# A nanobody against an MGMT family protein

The target is an MGMT family protein from Corynebacterium pygosceleis, and the starting binder is a nanobody, numbered sequentially along its chain. Every complex described here is a model, and every binding outcome is a prediction drawn from such models.

Target: MRRLRRASASIPEGMWASYGDVGAAIGTGARAVGTMLATGAGFTGAHRILRADGTVSEGFRWADDGDDRDPRSLLVAEGVVFTGAGRAARICRMEVDELRALISAPSPPG

Starting design: DVQLVESGGGLVQPGGSLRLSCAASESDFSIYTMAWYRQGPGEQRELVAVITSRGIKKYADSVKGRFTISRDNAKNMVYLLMSNLRPEDTAVYYCNRRNSGPWGQGTQVTVSS

Computed backbone of the complex, before any changes:
Amino acid sequence: MRRLRRASASIPEGMWASYGDVGAAIGTGARAVGTMLATGAGFTGAHRILRADGTVSEGFRWADDGDDRDPRSLLVAEGVVFTGAGRAARICRMEVDELRALISAPSPPG
Amino acid sequence: DVQLVESGGGLVQPGGSLRLSCAASESDFSIYTMAWYRQGPGEQRELVAVITSRGIKKYADSVKGRFTISRDNAKNMVYLLMSNLRPEDTAVYYCNRRNSGPWGQGTQVTVSS
């Protein structure tokens, strides 16, 4: 959980990563990432974690049940470009090595 | 909110170079991912290059290896260094932190012999 919270918080505004990318960066698989996001709390940037094809997971939910913000609308507002097929553009996708570097770096300035 | 002023465009020959500048008025500029977009005649606006707050850079395949995005957070500036320009790079170039507006006026780049 702690490593996943750090990974989700490390994805910059306007970028995205797949469940598999995050899994590789923290030493687990895509299914485990999805389960942890679904059952845990305290994940900043959870909406920036998408399916590998760039779509928002149909199972996506916020930790707070009262939160009804649309993940895609948030990503668009942050600068993520979506294709006509509803897929987040690969130019906005983090590489696993980039994620690893950000997770290992000192905390970003506040 | 943010006001964006693009500059540095012009008429150049194929193979030429230009450096575009984007001045942003927002004092929290350094925390945002910034991007360059372009819109050619009769075309949709397309994302060309991205630079994150942490300095990670991404490029569209059509410009990779020819364009370099950079930023100067102390001056609230974003730059696009364009090299080996081609006629298909002709477009109005815009900077923005978001895929949606408001957009600046842009700066025209024309690549023609």

In CDR1, the binder's Y32 rests against target E13, whose backbone hydrogen-bonds to T33. In CDR2, V50 meets target I91, T52 meets P12 and M15, R54 meets L102, and I56 meets E98 and L102. Binder K58 lies across M15 and I91, hydrogen-bonds to the R93 backbone and forms a salt bridge with E98. In CDR3, R98 bonds to the backbone of target A77, and N99 contacts V81. Framework L47 covers V81 and I91.

All swaps are in the binder. Each variant is compared with the baseline, the best design so far, which is initially this one.

## I56->K/K58->N/N99->Y

Computed binding goes down sharply, and the model cannot place the binder reliably. Asparagine at 58 lacks the charge that paired with target E98, while lysine at 56 puts a charge beside hydrophobic L102. Either could contribute, as could the bulkier side chain at 99.

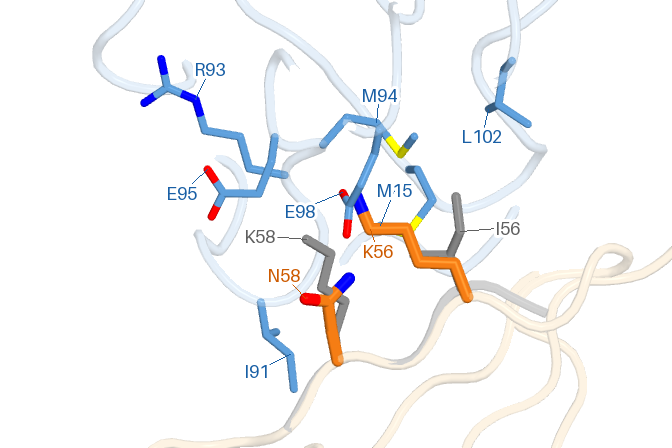
K58->N and I56->K on the baseline's pose near target M15, I91, E98 and L102, with old side chains gray, new ones orange and target residues blue. Each close-up shows one of several predicted models, with close polar atoms joined by dashes; the description keeps to bonds found in a majority of the models.

## Y32->G/T33->S/Y59->W

The predicted effect is strongly negative, with no dependable pose. The CDR1 swaps trim both residues that held target E13, and tryptophan enlarges a CDR2 position that only grazed I91. Their contributions cannot be separated.

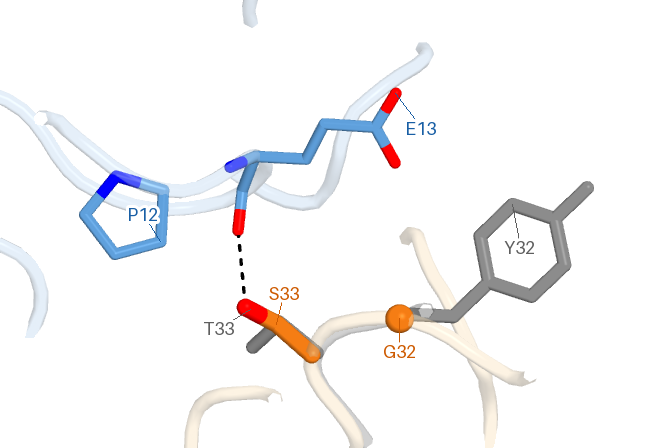
T33->S and Y32->G beside target P12 and E13.

## T33->S/R98->W/N99->D

This variant brings a large fall in computed binding and an uncertain placement. CDR3 loses the arginine that bonded to target A77 and gains an acid, probably a poor match for a surface carrying E13 and E78.

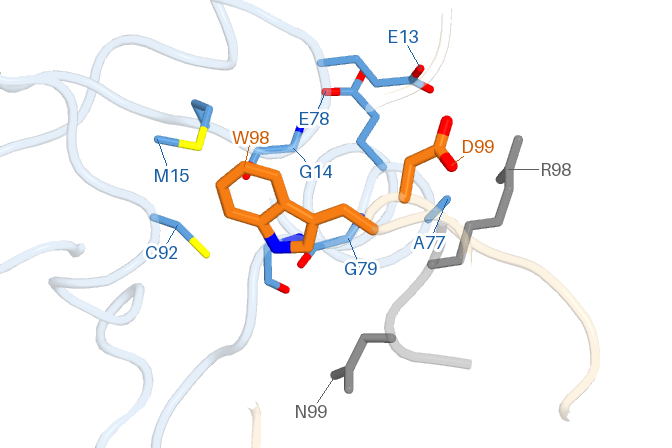
R98->W and N99->D on the baseline's pose near target E13, A77, E78 and G79.

## T33->I/Y59->H/N99->L

Computed binding drops steeply, and no convincing complex emerges. Isoleucine lacks the threonine hydroxyl, a likely partner for the target's E13 backbone. Leucine also removes a polar group from CDR3, so the cause remains open.

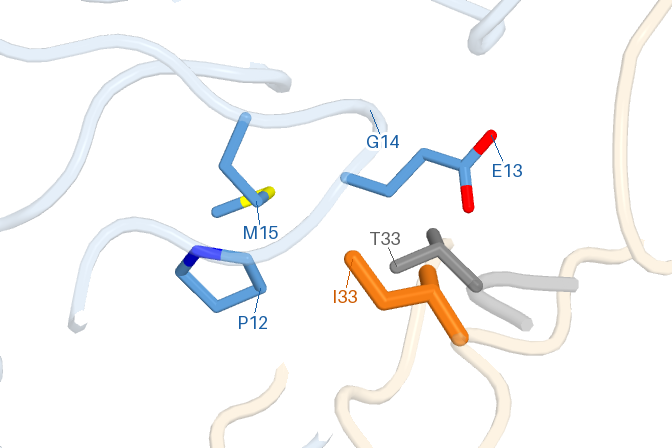
T33->I beside target P12, E13, G14 and M15.

## I56->L/Y59->F/R98->L

The predicted effect is negative. L98 lies against target G14, G79 and C92, giving up the bond to A77. L56 trades L102 for M94, and F59 still just brushes I91. Binder N99 gains a bond to the V80 backbone, but contacts from Y32, L47 and R54 are lost, suggesting a shifted fit.

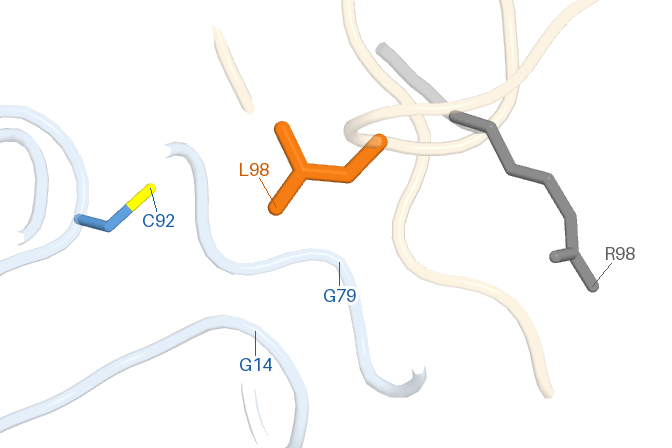
R98->L, with the baseline laid onto the variant's pose, near target G14, G79 and C92.

## Y32->S/K58->P/R97->S

Here computed binding goes far down, leaving no trustworthy pose. Proline cannot reproduce the lysine's salt bridge to target E98 and may distort the binder's strand. The serines also remove the ring beside E13 and a positive charge near E78.

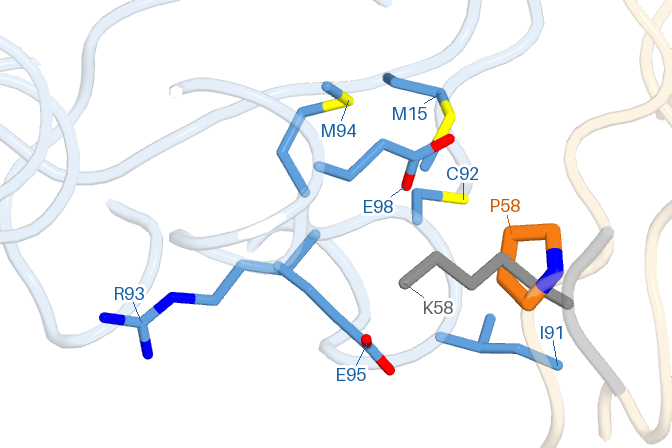
K58->P near target M15, I91, R93 and E98.

## Y32->F/R97->K/R98->H

Computed binding goes down. H98 only skims target E13, A77 and E78, and neither F32 nor K97 keeps a lasting contact. Shorter and mostly uncharged, histidine seems a poor substitute for arginine here, though the other swaps may share the cost.

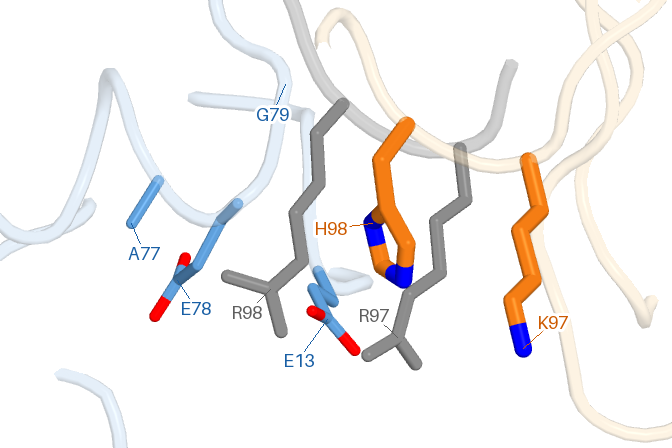
R98->H and R97->K near target E13, A77, E78 and G79.

## Y32->G/T52->V/R97->Y

The predicted effect is positive. V52 keeps threonine's contacts with target P12 and M15, offering these nonpolar residues a methyl in place of a hydroxyl. G32 and Y97 hold no stable contact, but their neighbors rearrange: R98 exchanges its A77 bond for a salt bridge with E13, while T33 and N99 gain bonds to the backbones of E78 and V76. V50 loses its contact with I91.

Removing the ring at 32 may give R98 room, although Y32->G also appeared in an earlier losing variant. All three swaps enter the baseline.

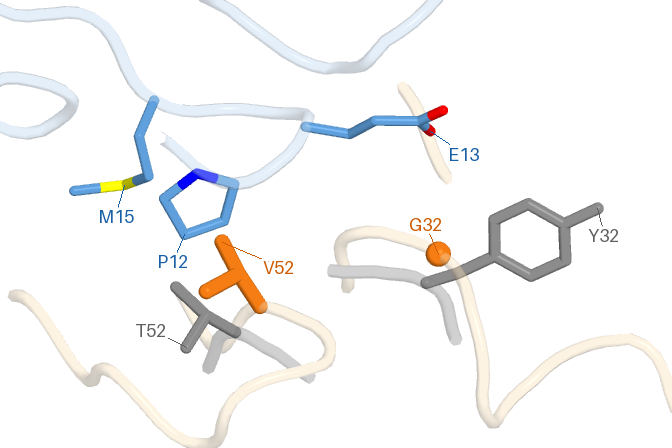
T52->V and Y32->G beside target P12, E13 and M15.

## G32->S/G55->D/R98->W

Computed binding falls a long way, and the pose becomes uncertain. Tryptophan cannot keep the new salt bridge with target E13. Neither glycine had a persistent contact, but replacing them could restrict the shapes of their loops.

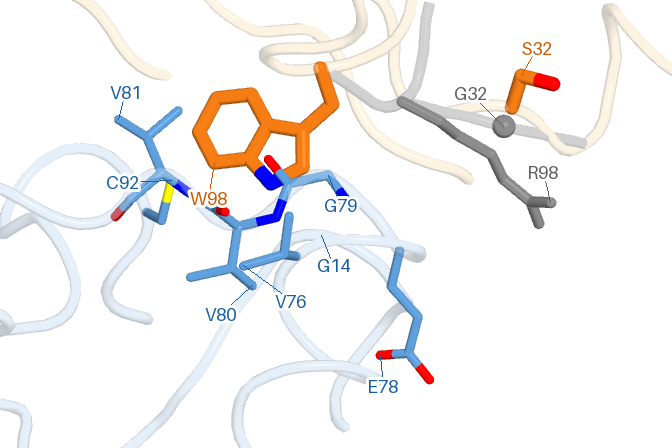
R98->W and G32->S on the baseline's pose near target G14, E78, G79 and V81.

## R54->I/I56->L/K58->Q

The predicted effect is heavily negative, with no reliable placement. Glutamine can donate hydrogen bonds but offers target E98 no countercharge. The other swaps reshape the CDR2 surface that covered M94 and L102.

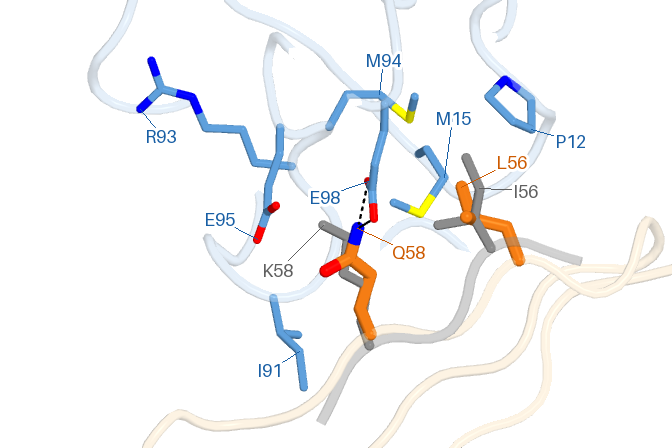
K58->Q and I56->L near target M15, I91, M94 and E98.

## T33->Q/R54->A/K57->R

Computed binding goes up. Where T33 bonded to the backbones of target E13 and E78, the longer Q33 bonds to those of G14 and G79 and nestles against both. Glycines leave their backbone accessible, which plausibly suits an amide. A54 still reaches L102, and R57, like the lysine, has no regular partner. Binder N99 loses bonds to the G79 and V80 backbones.

Q33 is the most visible change, but it is not tested alone. These swaps all join the baseline.

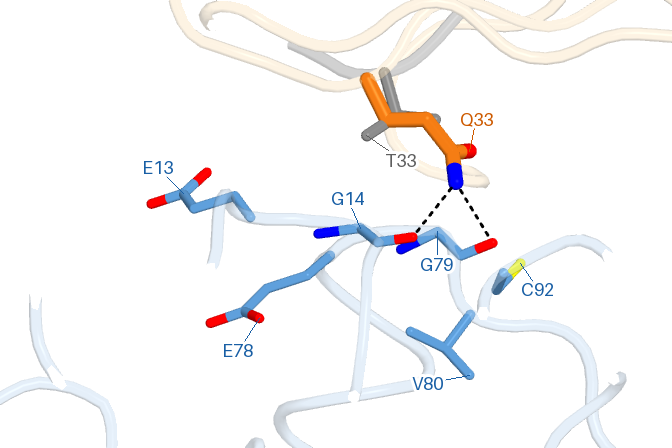
T33->Q near target E13, G14, E78 and G79.

## V50->G/S53->V/R98->L

A large drop in computed binding follows, without a credible pose. Glycine removes the side chain that covered target I91, and leucine removes the charge facing E13. Valine also adds bulk where S53 grazed P12.

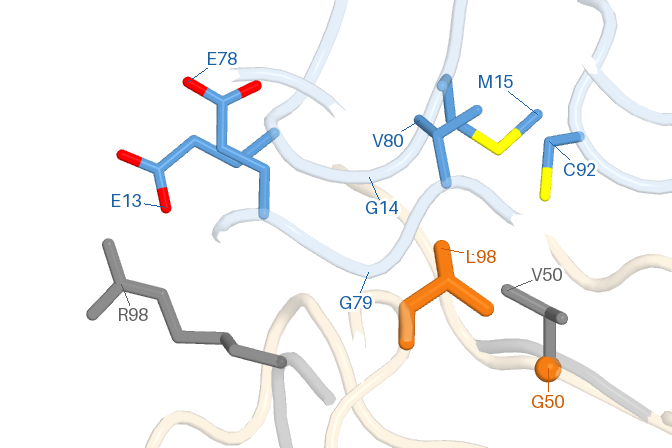
R98->L and V50->G on the baseline's pose near target E13, M15 and E78.

## I31->L/G32->I/Q33->L

The predicted effect is strongly negative. L33 still touches target G14 but cannot make glutamine's hydrogen bonds, which suggests that filling this space is not enough. Binder positions 31 and 32 lose their faint contact with E13, and framework Y37 comes away from V81.

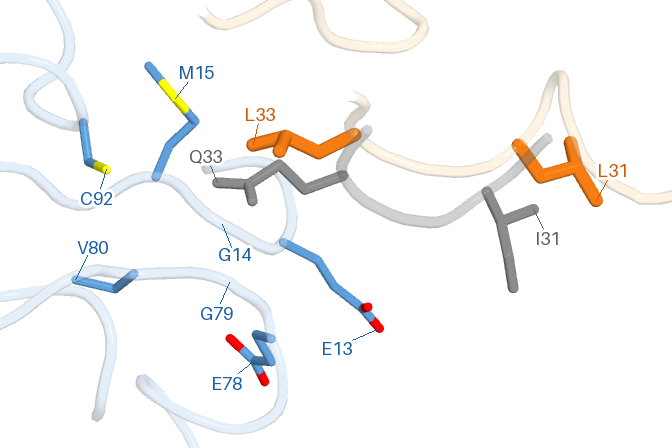
Q33->L and I31->L near target E13, G14 and G79.

## I31->L/I56->W/R98->K

Computed binding goes down sharply, although much of the interface survives. L31 still brushes target E13, W56 meets M94, E98 and L102 as isoleucine did, and K98 keeps the E13 salt bridge. N99 even regains its bonds to G79 and V80.

However, binder Q33, Y37 and A54 lose their packing against G14, V81 and L102, respectively. The larger tryptophan may nudge the binder aside, but the contacts do not fully explain so large a fall.

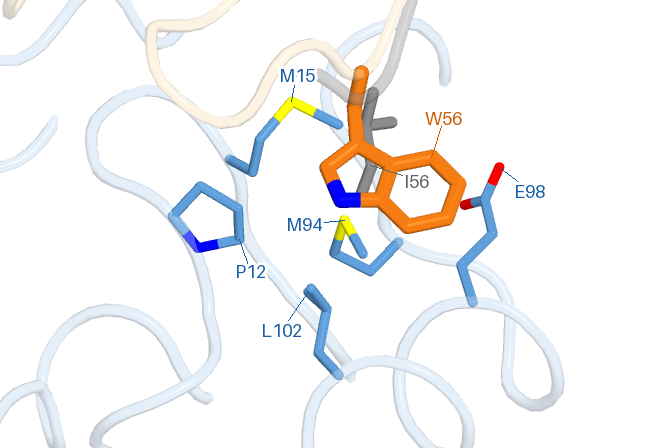
I56->W near target M15, M94, E98 and L102.

## I31->L/K58->R/R98->Y

Again the predicted effect is very negative. R58 keeps the salt bridge with target E98 and bonds to the I91 and R93 backbones, but leaves M15. Y98 abandons E13 and E78 for V81, I91 and C92, and L31 loses touch with E13. Binder N99 takes up V81 as Y37 releases it, and Q33 loses G79. The new contacts apparently do not repay the lost ones.

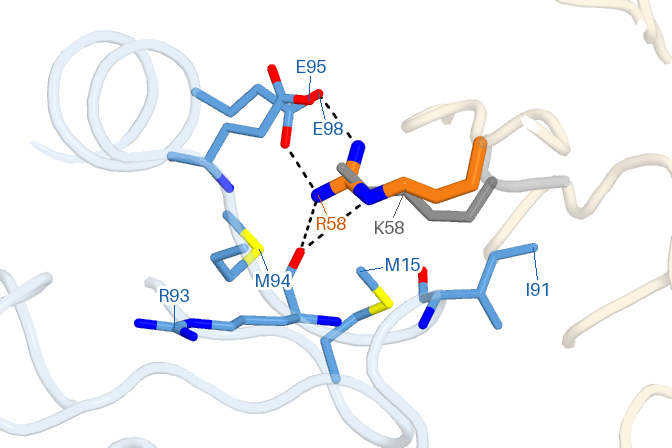
K58->R near target M15, I91, R93 and E98.

## I31->S/R57->T/R98->L

Computed binding goes down. L98 stays against target E78 but cannot pair with E13, a likely source of the loss. S31 drifts from E13, and T57 just reaches E98. Elsewhere, binder V52 gains G14 while Y37 loses V81.

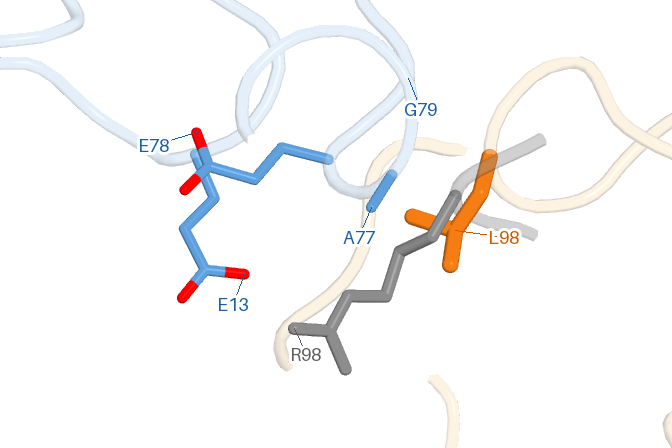
R98->L near target E13, A77, E78 and G79.

## V52->M/I56->R/K58->W

The predicted effect is severely negative, and the binder has no settled position. Longer side chains may crowd the surface around target P12, M15 and M94. Tryptophan also removes the charge paired with E98, and arginine at 56 evidently does not rescue the variant.

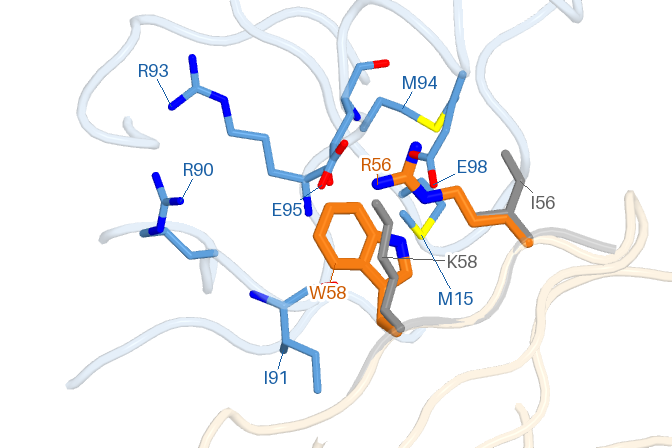
I56->R and K58->W on the baseline's pose near target M15, I91, M94 and E98.

## What this target asks of a binder

The best design carries Y32->G/T33->Q/T52->V/R54->A/K57->R/R97->Y. Its computed binding is far above that of the start, and its interface is modeled with confidence.

Final design: DVQLVESGGGLVQPGGSLRLSCAASESDFSIGQMAWYRQGPGEQRELVAVIVSAGIRKYADSVKGRFTISRDNAKNMVYLLMSNLRPEDTAVYYCNYRNSGPWGQGTQVTVSS

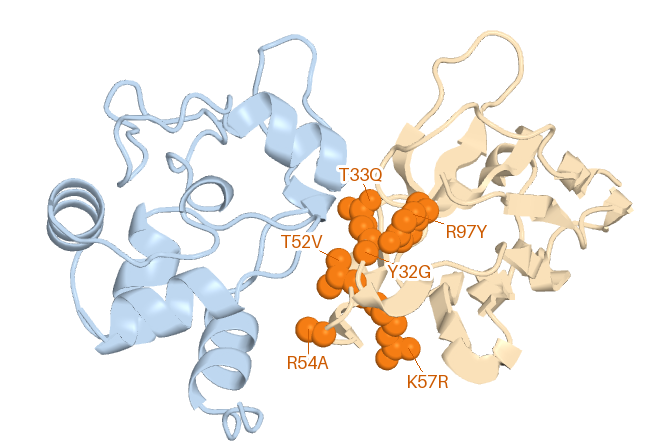
The final complex, with the target pale blue, the binder pale orange and side chains that differ from the start as orange spheres.

The predictions favor a positive charge at each of two acidic sites: binder K58 at target E98, and binder R98 at target E13. Every variant replacing either residue fares worse, even when the charge is kept, although other swaps always accompany the change.

They also favor a hydrogen-bonding side chain at 33, with glutamine reaching the backbones of target G14 and G79, next to a glycine at 32. The nonpolar surface is best served by compact side chains: binder V52 on P12 and M15, L47 and V50 on I91, I56 on M94 and L102, and A54 on L102. Framework Y37 adds contact with V81.

The predictions argue against neutral residues at 58 and 98, purely hydrophobic ones at 33, and bulky or charged ones at 56. Extra backbone hydrogen bonds are no guarantee of better computed binding, particularly when existing packing is lost.